The target was a DNA-binding protein from Eubacteriales. Its site combined a patch of strands with the helices and loops around it, and the binder was a helical minibinder of 76 residues.

Target sequence: MYNNIKNILKENHITFEEYDHEPILSFEKAKEIREKLQYTGVESKSLFIKDRSGNYYIFVTTEGKKLDPKTIKNVLGGKVSICSKEELTQKTQCLPGCVSPFGYEKNISLVIDQDIFNHDKIIFSPGIPEKTFIITASGFKKVINNINNTTYKYIY

Starting binder: MTKEEILEIIKNMSKEDIKEFLKLFGEDTDEETFEMVEGSLEQEFPEYGDILKTLSKYFSPEEIKEIFENILKLKQ

Backbone model:
Amino acid sequence: MYNNIKNILKENHITFEEYDHEPILSFEKAKEIREKLQYTGVESKSLFIKDRSGNYYIFVTTEGKKLDPKTIKNVLGGKVSICSKEELTQKTQCLPGCVSPFGYEKNISLVIDQDIFNHDKIIFSPGIPEKTFIITASGFKKVINNINNTTYKYIY
Amino acid sequence: MTKEEILEIIKNMSKEDIKEFLKLFGEDTDEETFEMVEGSLEQEFPEYGDILKTLSKYFSPEEIKEIFENILKLKQ
């Protein structure tokens, strides 16, 4: 996952910041590391979800927001559930708490909360707890426009 | 894990983590929304997801929110 994300960013000429740190496993630790390393941007959150037919999606939003069941039903045409941490590691190469907003095989679709584009920079996990990536909102749009994954717009 | 044991674990959570958990419940926590929050925490923070799953054995979503709110007040 980590190397695949770097390759996508480099191949699309997207400037990114990369930080190494101790594992981020709590909200308090995330705040501590951000203050120590003094990076800026909106903290993003990504969740691995599935529909009743067994199709997989990554829901991308900002930290502190929740996945709204009505909104997601309208976007995807049916109910979803959050995948287990075991399904996550088995299907995505991401560790729990470290779901990336992109870098997946094309059979995993992306559901992008459009609110994320109201921010200048987006902070995200590259699939492991010891690294943090930052790209601009325009950089993230360029990623979305250049990957093979189906993408959906989520507006809450 | 007993009801008493889980309540003690929550009392030892950091103030910051409790505040962030409360944001996830929001003002309206219906059963379907609570299921999403529970699943999200299991995937984001497995230890805290396990805490919430255990609390759900003993308490309603409304009671869980109240417990976190009361513990947060005691830490201020």

In the starting model, binder helix 2 lay against target F27, E28 and K31. Helix 3 crossed the target's strand residues L47, F48, V80 and I82, and the following loop met target L25, S26 and F27. All structures and binding outcomes here were predictions, and none was checked by experiment. At each step, a script made one or more substitutions in the parent, meaning the best design so far.

## Step 1: T33I

Versus the parent, the T33I variant was predicted to be an equally good binder. In helix 3, threonine had only grazed target K66 and P69, whereas isoleucine packed against both. Losses elsewhere, including the salt bridge from binder E32 to target K73, may have offset that gain. The parent was kept.

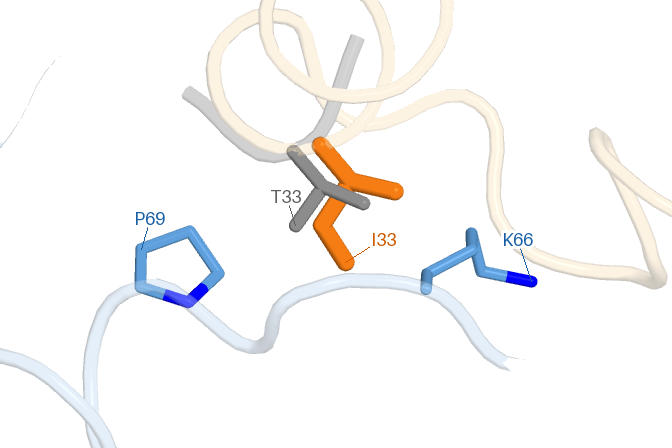
T33I beside target K66 and P69, with the old side chain gray, the new one orange and target residues blue. Only one of the repeated predictions is pictured each time, with dashes for its possible hydrogen bonds; only those that persist from model to model count as bonds in the text.

## Step 2: L24E, Q43E, F45I

Taken together, L24E, Q43E and F45I appeared to disfavor binding in the model. Binder E24 formed a salt bridge with target K45, and binder I45 added contact with target I24. In helix 3, however, Q43E traded hydrogen bonds to the backbone of target F48, C83 and G97 for others to C98 and V99. Glutamate lacks glutamine's side-chain donor, a possible cause that was not isolated. All three were dropped.

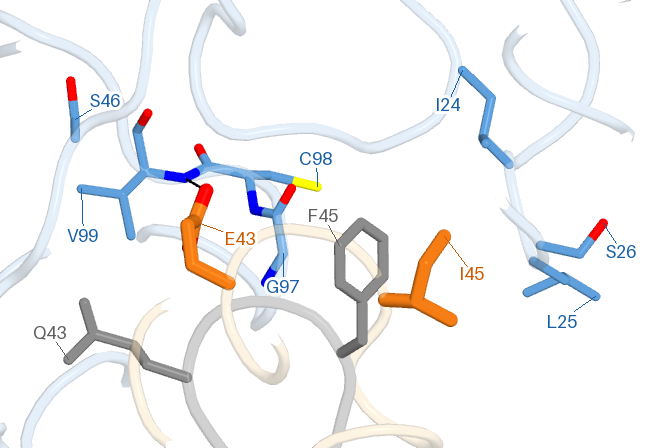
Q43E and F45I with target I24, L25, S26, G97, C98 and V99.

## Step 3: L24F

The L24F variant showed essentially unchanged predicted binding. Leucine in helix 2 had scarcely reached target F27 and K66. Phenylalanine rested against F27 and hydrogen-bonded to K66 through its own backbone, but binder D17 lost its bond to the target F27 backbone. The parent stayed.

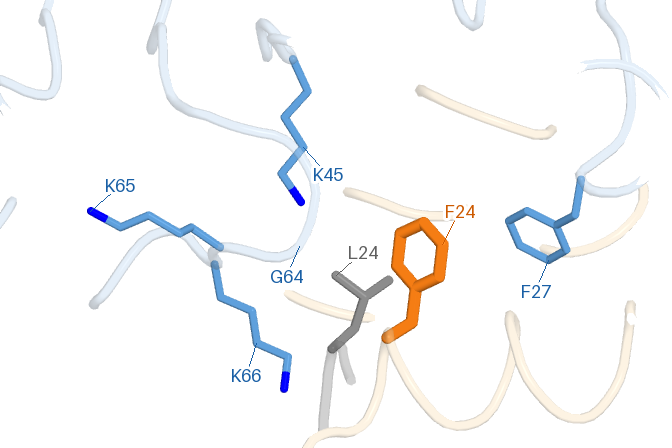
L24F among target F27, K45, G64, K65 and K66.

## Step 4: S14H, Q43V, P46Y

Versus the parent, the S14H, Q43V and P46Y variant was predicted to be a far weaker binder. It could not be placed reliably, so its contacts were unknown. Previously, binder S14 had hydrogen-bonded to target E28, binder Q43 to the backbone of target F48 and C83, and binder P46 had sat against target K85 and P96. Valine cannot make side-chain hydrogen bonds, though any of the three might have contributed. The set was discarded.

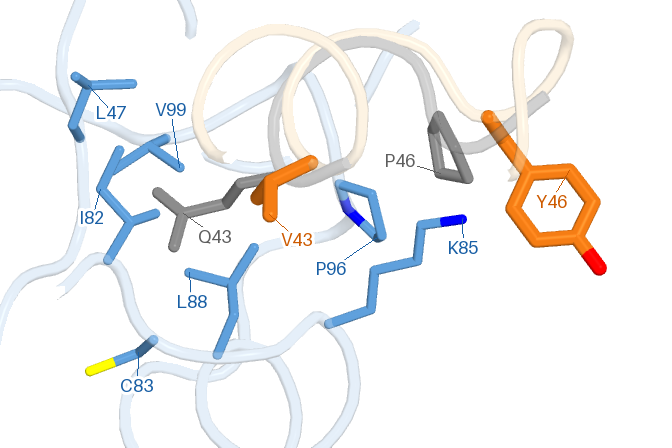
Q43V and P46Y with target L47, I82, C83, K85 and P96.

## Step 5: G26Y, E32I, F45N

As a group, G26Y, E32I and F45N appeared binding-neutral in the model. Binder Y26 lay against target K66, which glycine had only brushed, and bonded to the target L67 backbone. E32I gave up target P69 and the K73 salt bridge, while F45N exchanged aromatic packing for a hydrogen bond to the target L25 backbone. Gains and losses may have balanced, and none was adopted.

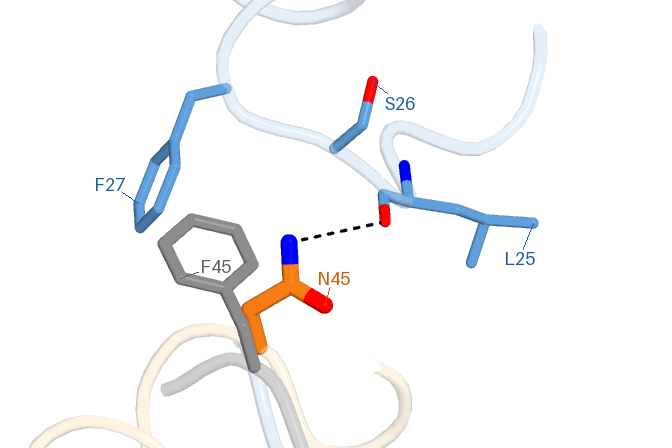
F45N beside target L25, S26 and F27.

## Step 6: M13Y

The M13Y variant showed better predicted binding and became the parent. Neither side chain at this loop position touched the target consistently. Elsewhere, binder K23, E42 and F45 gained contact with target G64, K85 and I24, respectively, while other interactions disappeared. The contacts did not clearly explain the improvement.

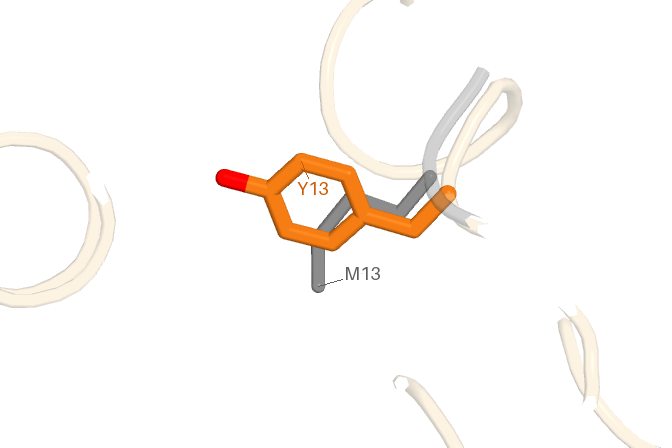
M13Y, with no target residue near enough to draw.

## Step 7: E27K, M36F, S40A

Versus the parent, the E27K, M36F and S40A variant was predicted to be the stronger binder. In helix 3, methionine had touched target L67, V80 and I82; phenylalanine spread across I49, L67, P69, I72, S81 and I82. Binder A40 kept serine's contact with target L47 and added I82. Binder loop position 27 had no lasting contact before or after.

An aromatic ring and a small nonpolar neighbor one turn away plausibly suited this largely hydrophobic patch, although no substitution was tested alone. Binder L24 also gained a backbone-to-backbone hydrogen bond with target L67. All three substitutions were carried forward with M13Y.

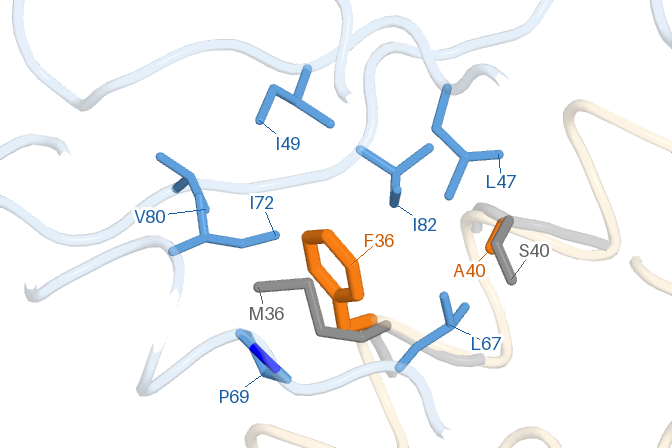
M36F and S40A against target L47, I49, L67, P69, I72, V80 and I82.

## Step 8: L24V

Taken on its own, L24V appeared to disfavor predicted binding strongly. Leucine's packing and backbone hydrogen bond with target L67 both vanished, leaving valine without a stable contact. Valine is shorter and branches close to the backbone, which may have limited its reach or disturbed helix 2. Leucine was retained.

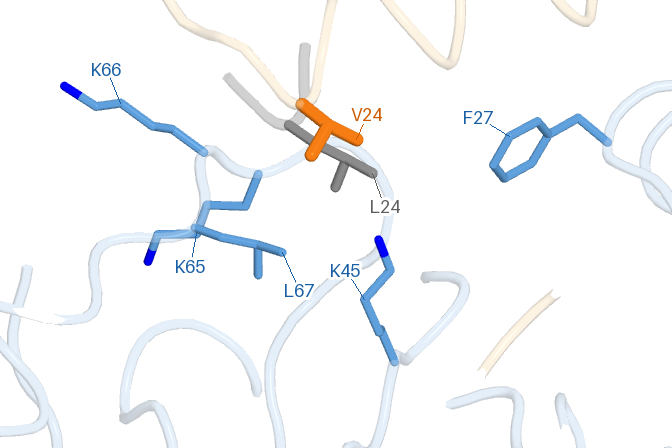
L24V near target F27, K45, K66 and L67.

## Step 9: E16K, L24K, F36D

The E16K, L24K and F36D variant showed much poorer predicted binding. E16K replaced a salt bridge to target K31 with a pairing of like charges. L24K left target L67 and paired with target E63, but also approached the positive K45. F36D put a charge at the hydrophobic patch and kept only a faint contact with target I82. Each was a plausible cost, and all were rejected.

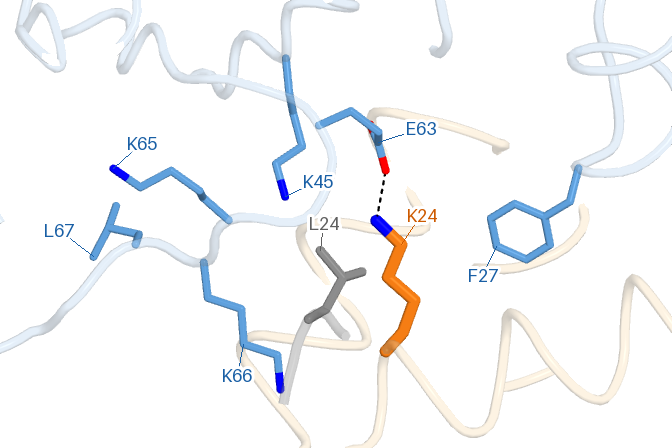
L24K with target F27, K45, E63, K66 and L67.

## Step 10: D17E

Versus the parent, the D17E variant was expected to be the weaker binder. Aspartate in helix 2 had hydrogen-bonded to the backbone of target F27 and E28. Glutamate lost those bonds and lay against the similarly charged E28, suggesting that its extra length misplaced the carboxylate. Aspartate stayed.

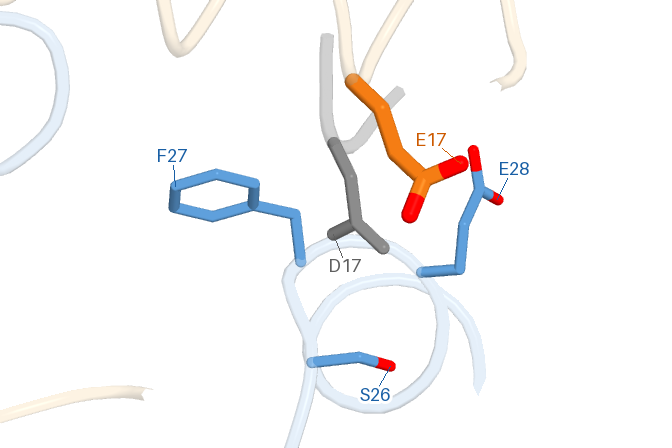
D17E beside target S26, F27 and E28.

## Step 11: K57Q

Taken on its own, K57Q appeared binding-neutral in the model. Neither residue at this helix 4 position engaged the target steadily, and the interface hardly changed. It was not carried forward.

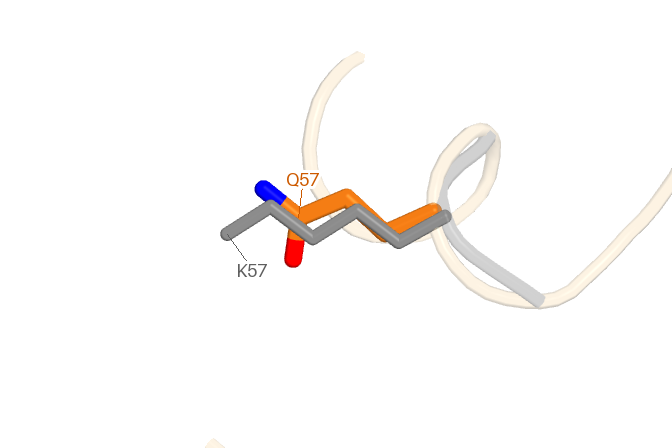
K57Q, with no target residue in drawing range.

## Step 12: F34K, S56E, K57Q

The F34K, S56E and K57Q variant showed poorer computed binding. None of these positions held a target contact before or after, so there was no direct explanation. Because K57Q alone had been neutral, F34K or S56E was the likelier cause; replacing a hydrophobic ring in helix 3 might have loosened the binder's own packing. The parent was kept.

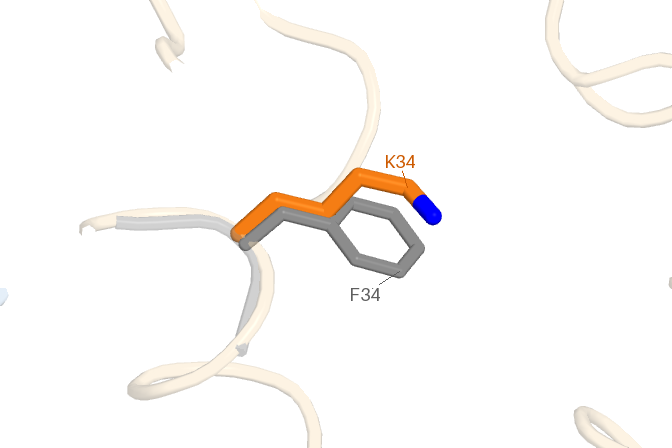
F34K, with no target residue close enough to appear.

## Step 13: T33D

Versus the parent, the T33D variant was predicted to bind more weakly. Threonine's hydrogen bond to target K70 became a salt bridge, and aspartate touched target P69, but it also sat near the acidic target D68. That repulsion, with the loss of the bridge from binder E32 to target K73, may have outweighed the new pair. Threonine was retained.

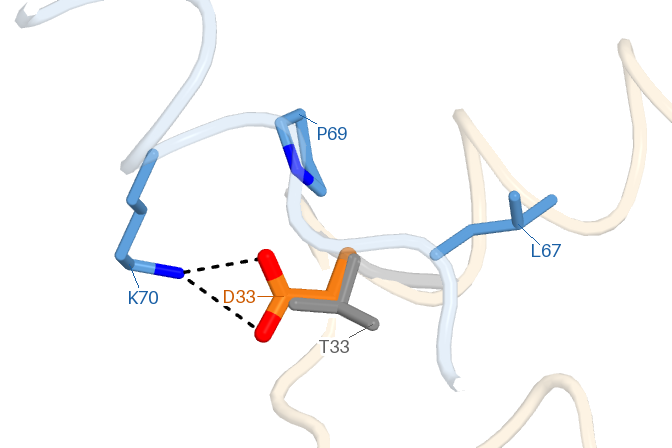
T33D next to target L67, P69 and K70.

## Step 14: E32D, L41Q, F45W

Together, E32D, L41Q and F45W appeared to disfavor modelled binding heavily. E32D moved its salt bridge from target K73 to K79, L41Q nearly lost contact with target F27, and F45W extended the loop's packing to target I24. The backbone bond between binder L24 and target L67 also disappeared. A polar glutamine or bulky tryptophan beside target F27 might have shifted the binder, but their effects were not separated. None was kept.

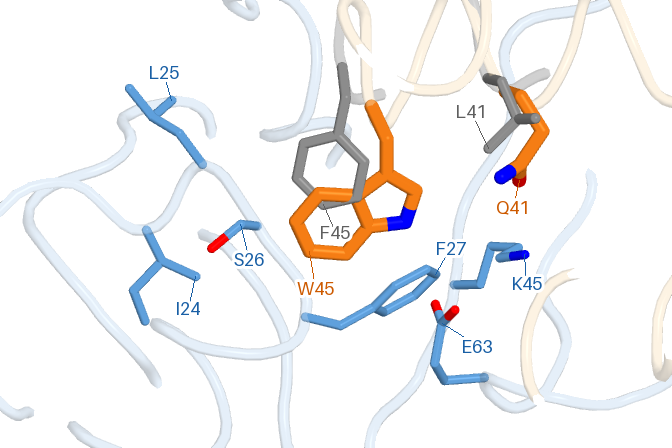
F45W and L41Q with target I24, L25, S26 and F27.

## Step 15: L24Y

The L24Y variant showed poorer predicted binding and was dropped. Tyrosine touched target F27, K45 and L67 and hydrogen-bonded to K45, yet lost leucine's backbone bond to L67. Size alone seemed an unlikely explanation, since phenylalanine had been tolerated in step 3. That earlier parent, however, had no such bond to lose.

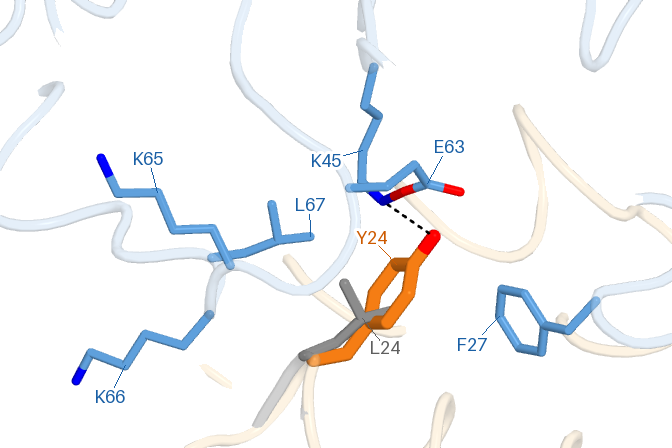
L24Y among target F27, K45, E63, K66 and L67.

## Step 16: Q43M, F45I, P46W

Versus the parent, the Q43M, F45I and P46W variant was predicted to be much the weaker binder. The model found no dependable placement for it. Methionine could not reproduce glutamine's side-chain bonds to the backbone of target F48 and C83, and tryptophan may have fitted poorly where proline had met target K85 and P96. F45I also removed the ring beside target L25, S26 and F27. The parent stood.

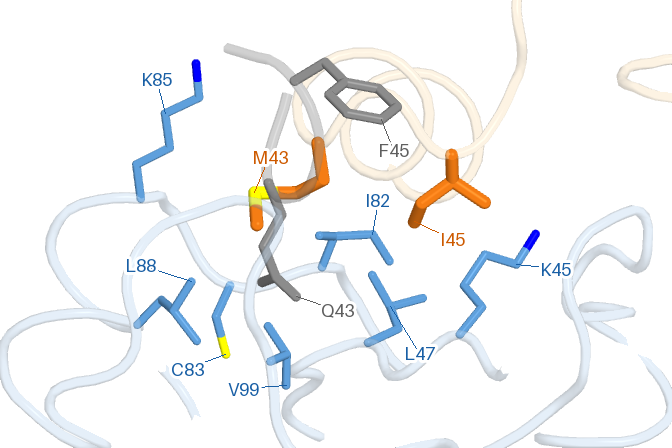
Q43M and F45I with target L47, I82, C83, K85 and L88.

## Step 17: K23D, E32Y, Q43V

In combination, K23D, E32Y and Q43V appeared to disfavor predicted binding severely, and the bound arrangement was again uncertain. In the parent, binder K23 had touched target G64, and binder E32 had met target P69 and K73. Every variant without a reliable placement had lost binder Q43, which pointed to its hydrogen bonds without proving their role. The set was rejected.

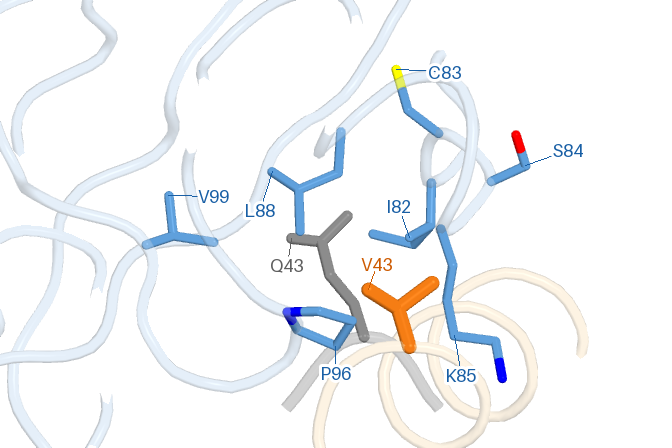
Q43V near target I82, C83, K85, L88 and V99.

## Step 18: D30N, E32D, Y48W

The D30N, E32D and Y48W variant showed about the same predicted binding. The substitutions removed, respectively, the salt bridge to target K70, the bridge to K73 and the packing against S26. These contacts therefore seemed dispensable, and E32D looked unlikely to explain step 14 by itself. The parent was unchanged.

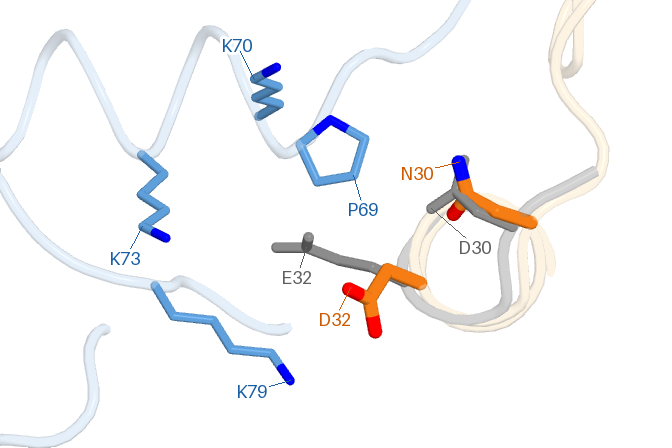
E32D and D30N with target P69, K70, K73 and K79.

## Step 19: E16R, D17N, F45I

Versus the parent, the E16R, D17N and F45I variant was expected to be an equally good binder. Arginine lost the salt bridge to target K31, asparagine lost the bonds to the target F27 and E28 backbone, and isoleucine preserved packing with target L25, S26 and F27. Unlike glutamate in step 10, asparagine brought no negative charge against target E28, which may explain the tolerance, although the other substitutions could have compensated. None was adopted.

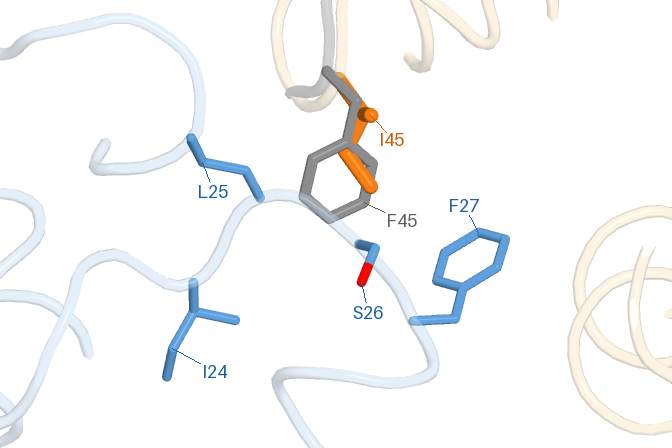
F45I beside target I24, L25, S26 and F27.

## The resulting design

The best design came from step 7 and carried M13Y, E27K, M36F and S40A. Its predicted binding was far better than that of the start, and its interface was modelled with confidence.

Final binder: MTKEEILEIIKNYSKEDIKEFLKLFGKDTDEETFEFVEGALEQEFPEYGDILKTLSKYFSPEEIKEIFENILKLKQ

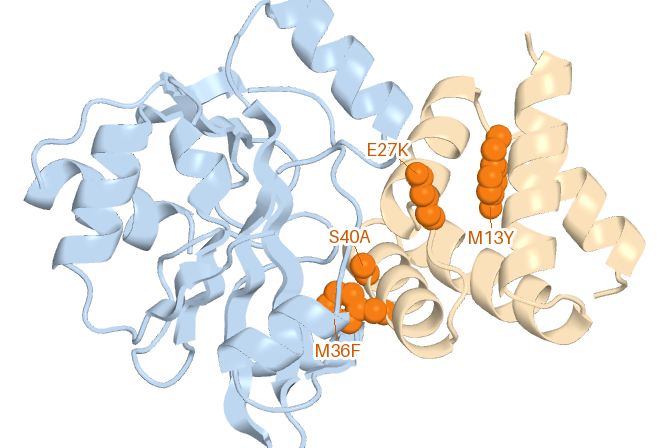
The final complex, with the target pale blue, the binder pale orange and the M13Y, E27K, M36F and S40A side chains as orange spheres.

## What the predictions favored

The predictions favored nonpolar coverage of the target patch around L47, I49, L67, I72 and I82. An aromatic binder F36 and a small A40 supplied it, although their benefit was seen only jointly with E27K. Tyrosine at binder position 13 helped for reasons the contacts did not reveal.

They also favored keeping hydrogen bonds to the target backbone: from binder Q43 to target F48, C83 and G97, and from binder L24 to target L67. Every variant lacking Q43 fared worse, always with other substitutions present, and once the L67 bond had formed, valine or tyrosine alone at position 24 was unfavorable. Binder position 17 preferred aspartate to glutamate, with asparagine tolerated in one combination. Evidence for keeping binder L41 and P46 was weaker, coming only from grouped substitutions.

Binder position 45 accepted isoleucine or asparagine in some combinations, and the salt bridges to target K31, K70 and K73 seemed expendable. The predictions argued against an acid at binder position 33 near target D68 and, less directly, against charged or polar replacements for binder F34, F36 and L41.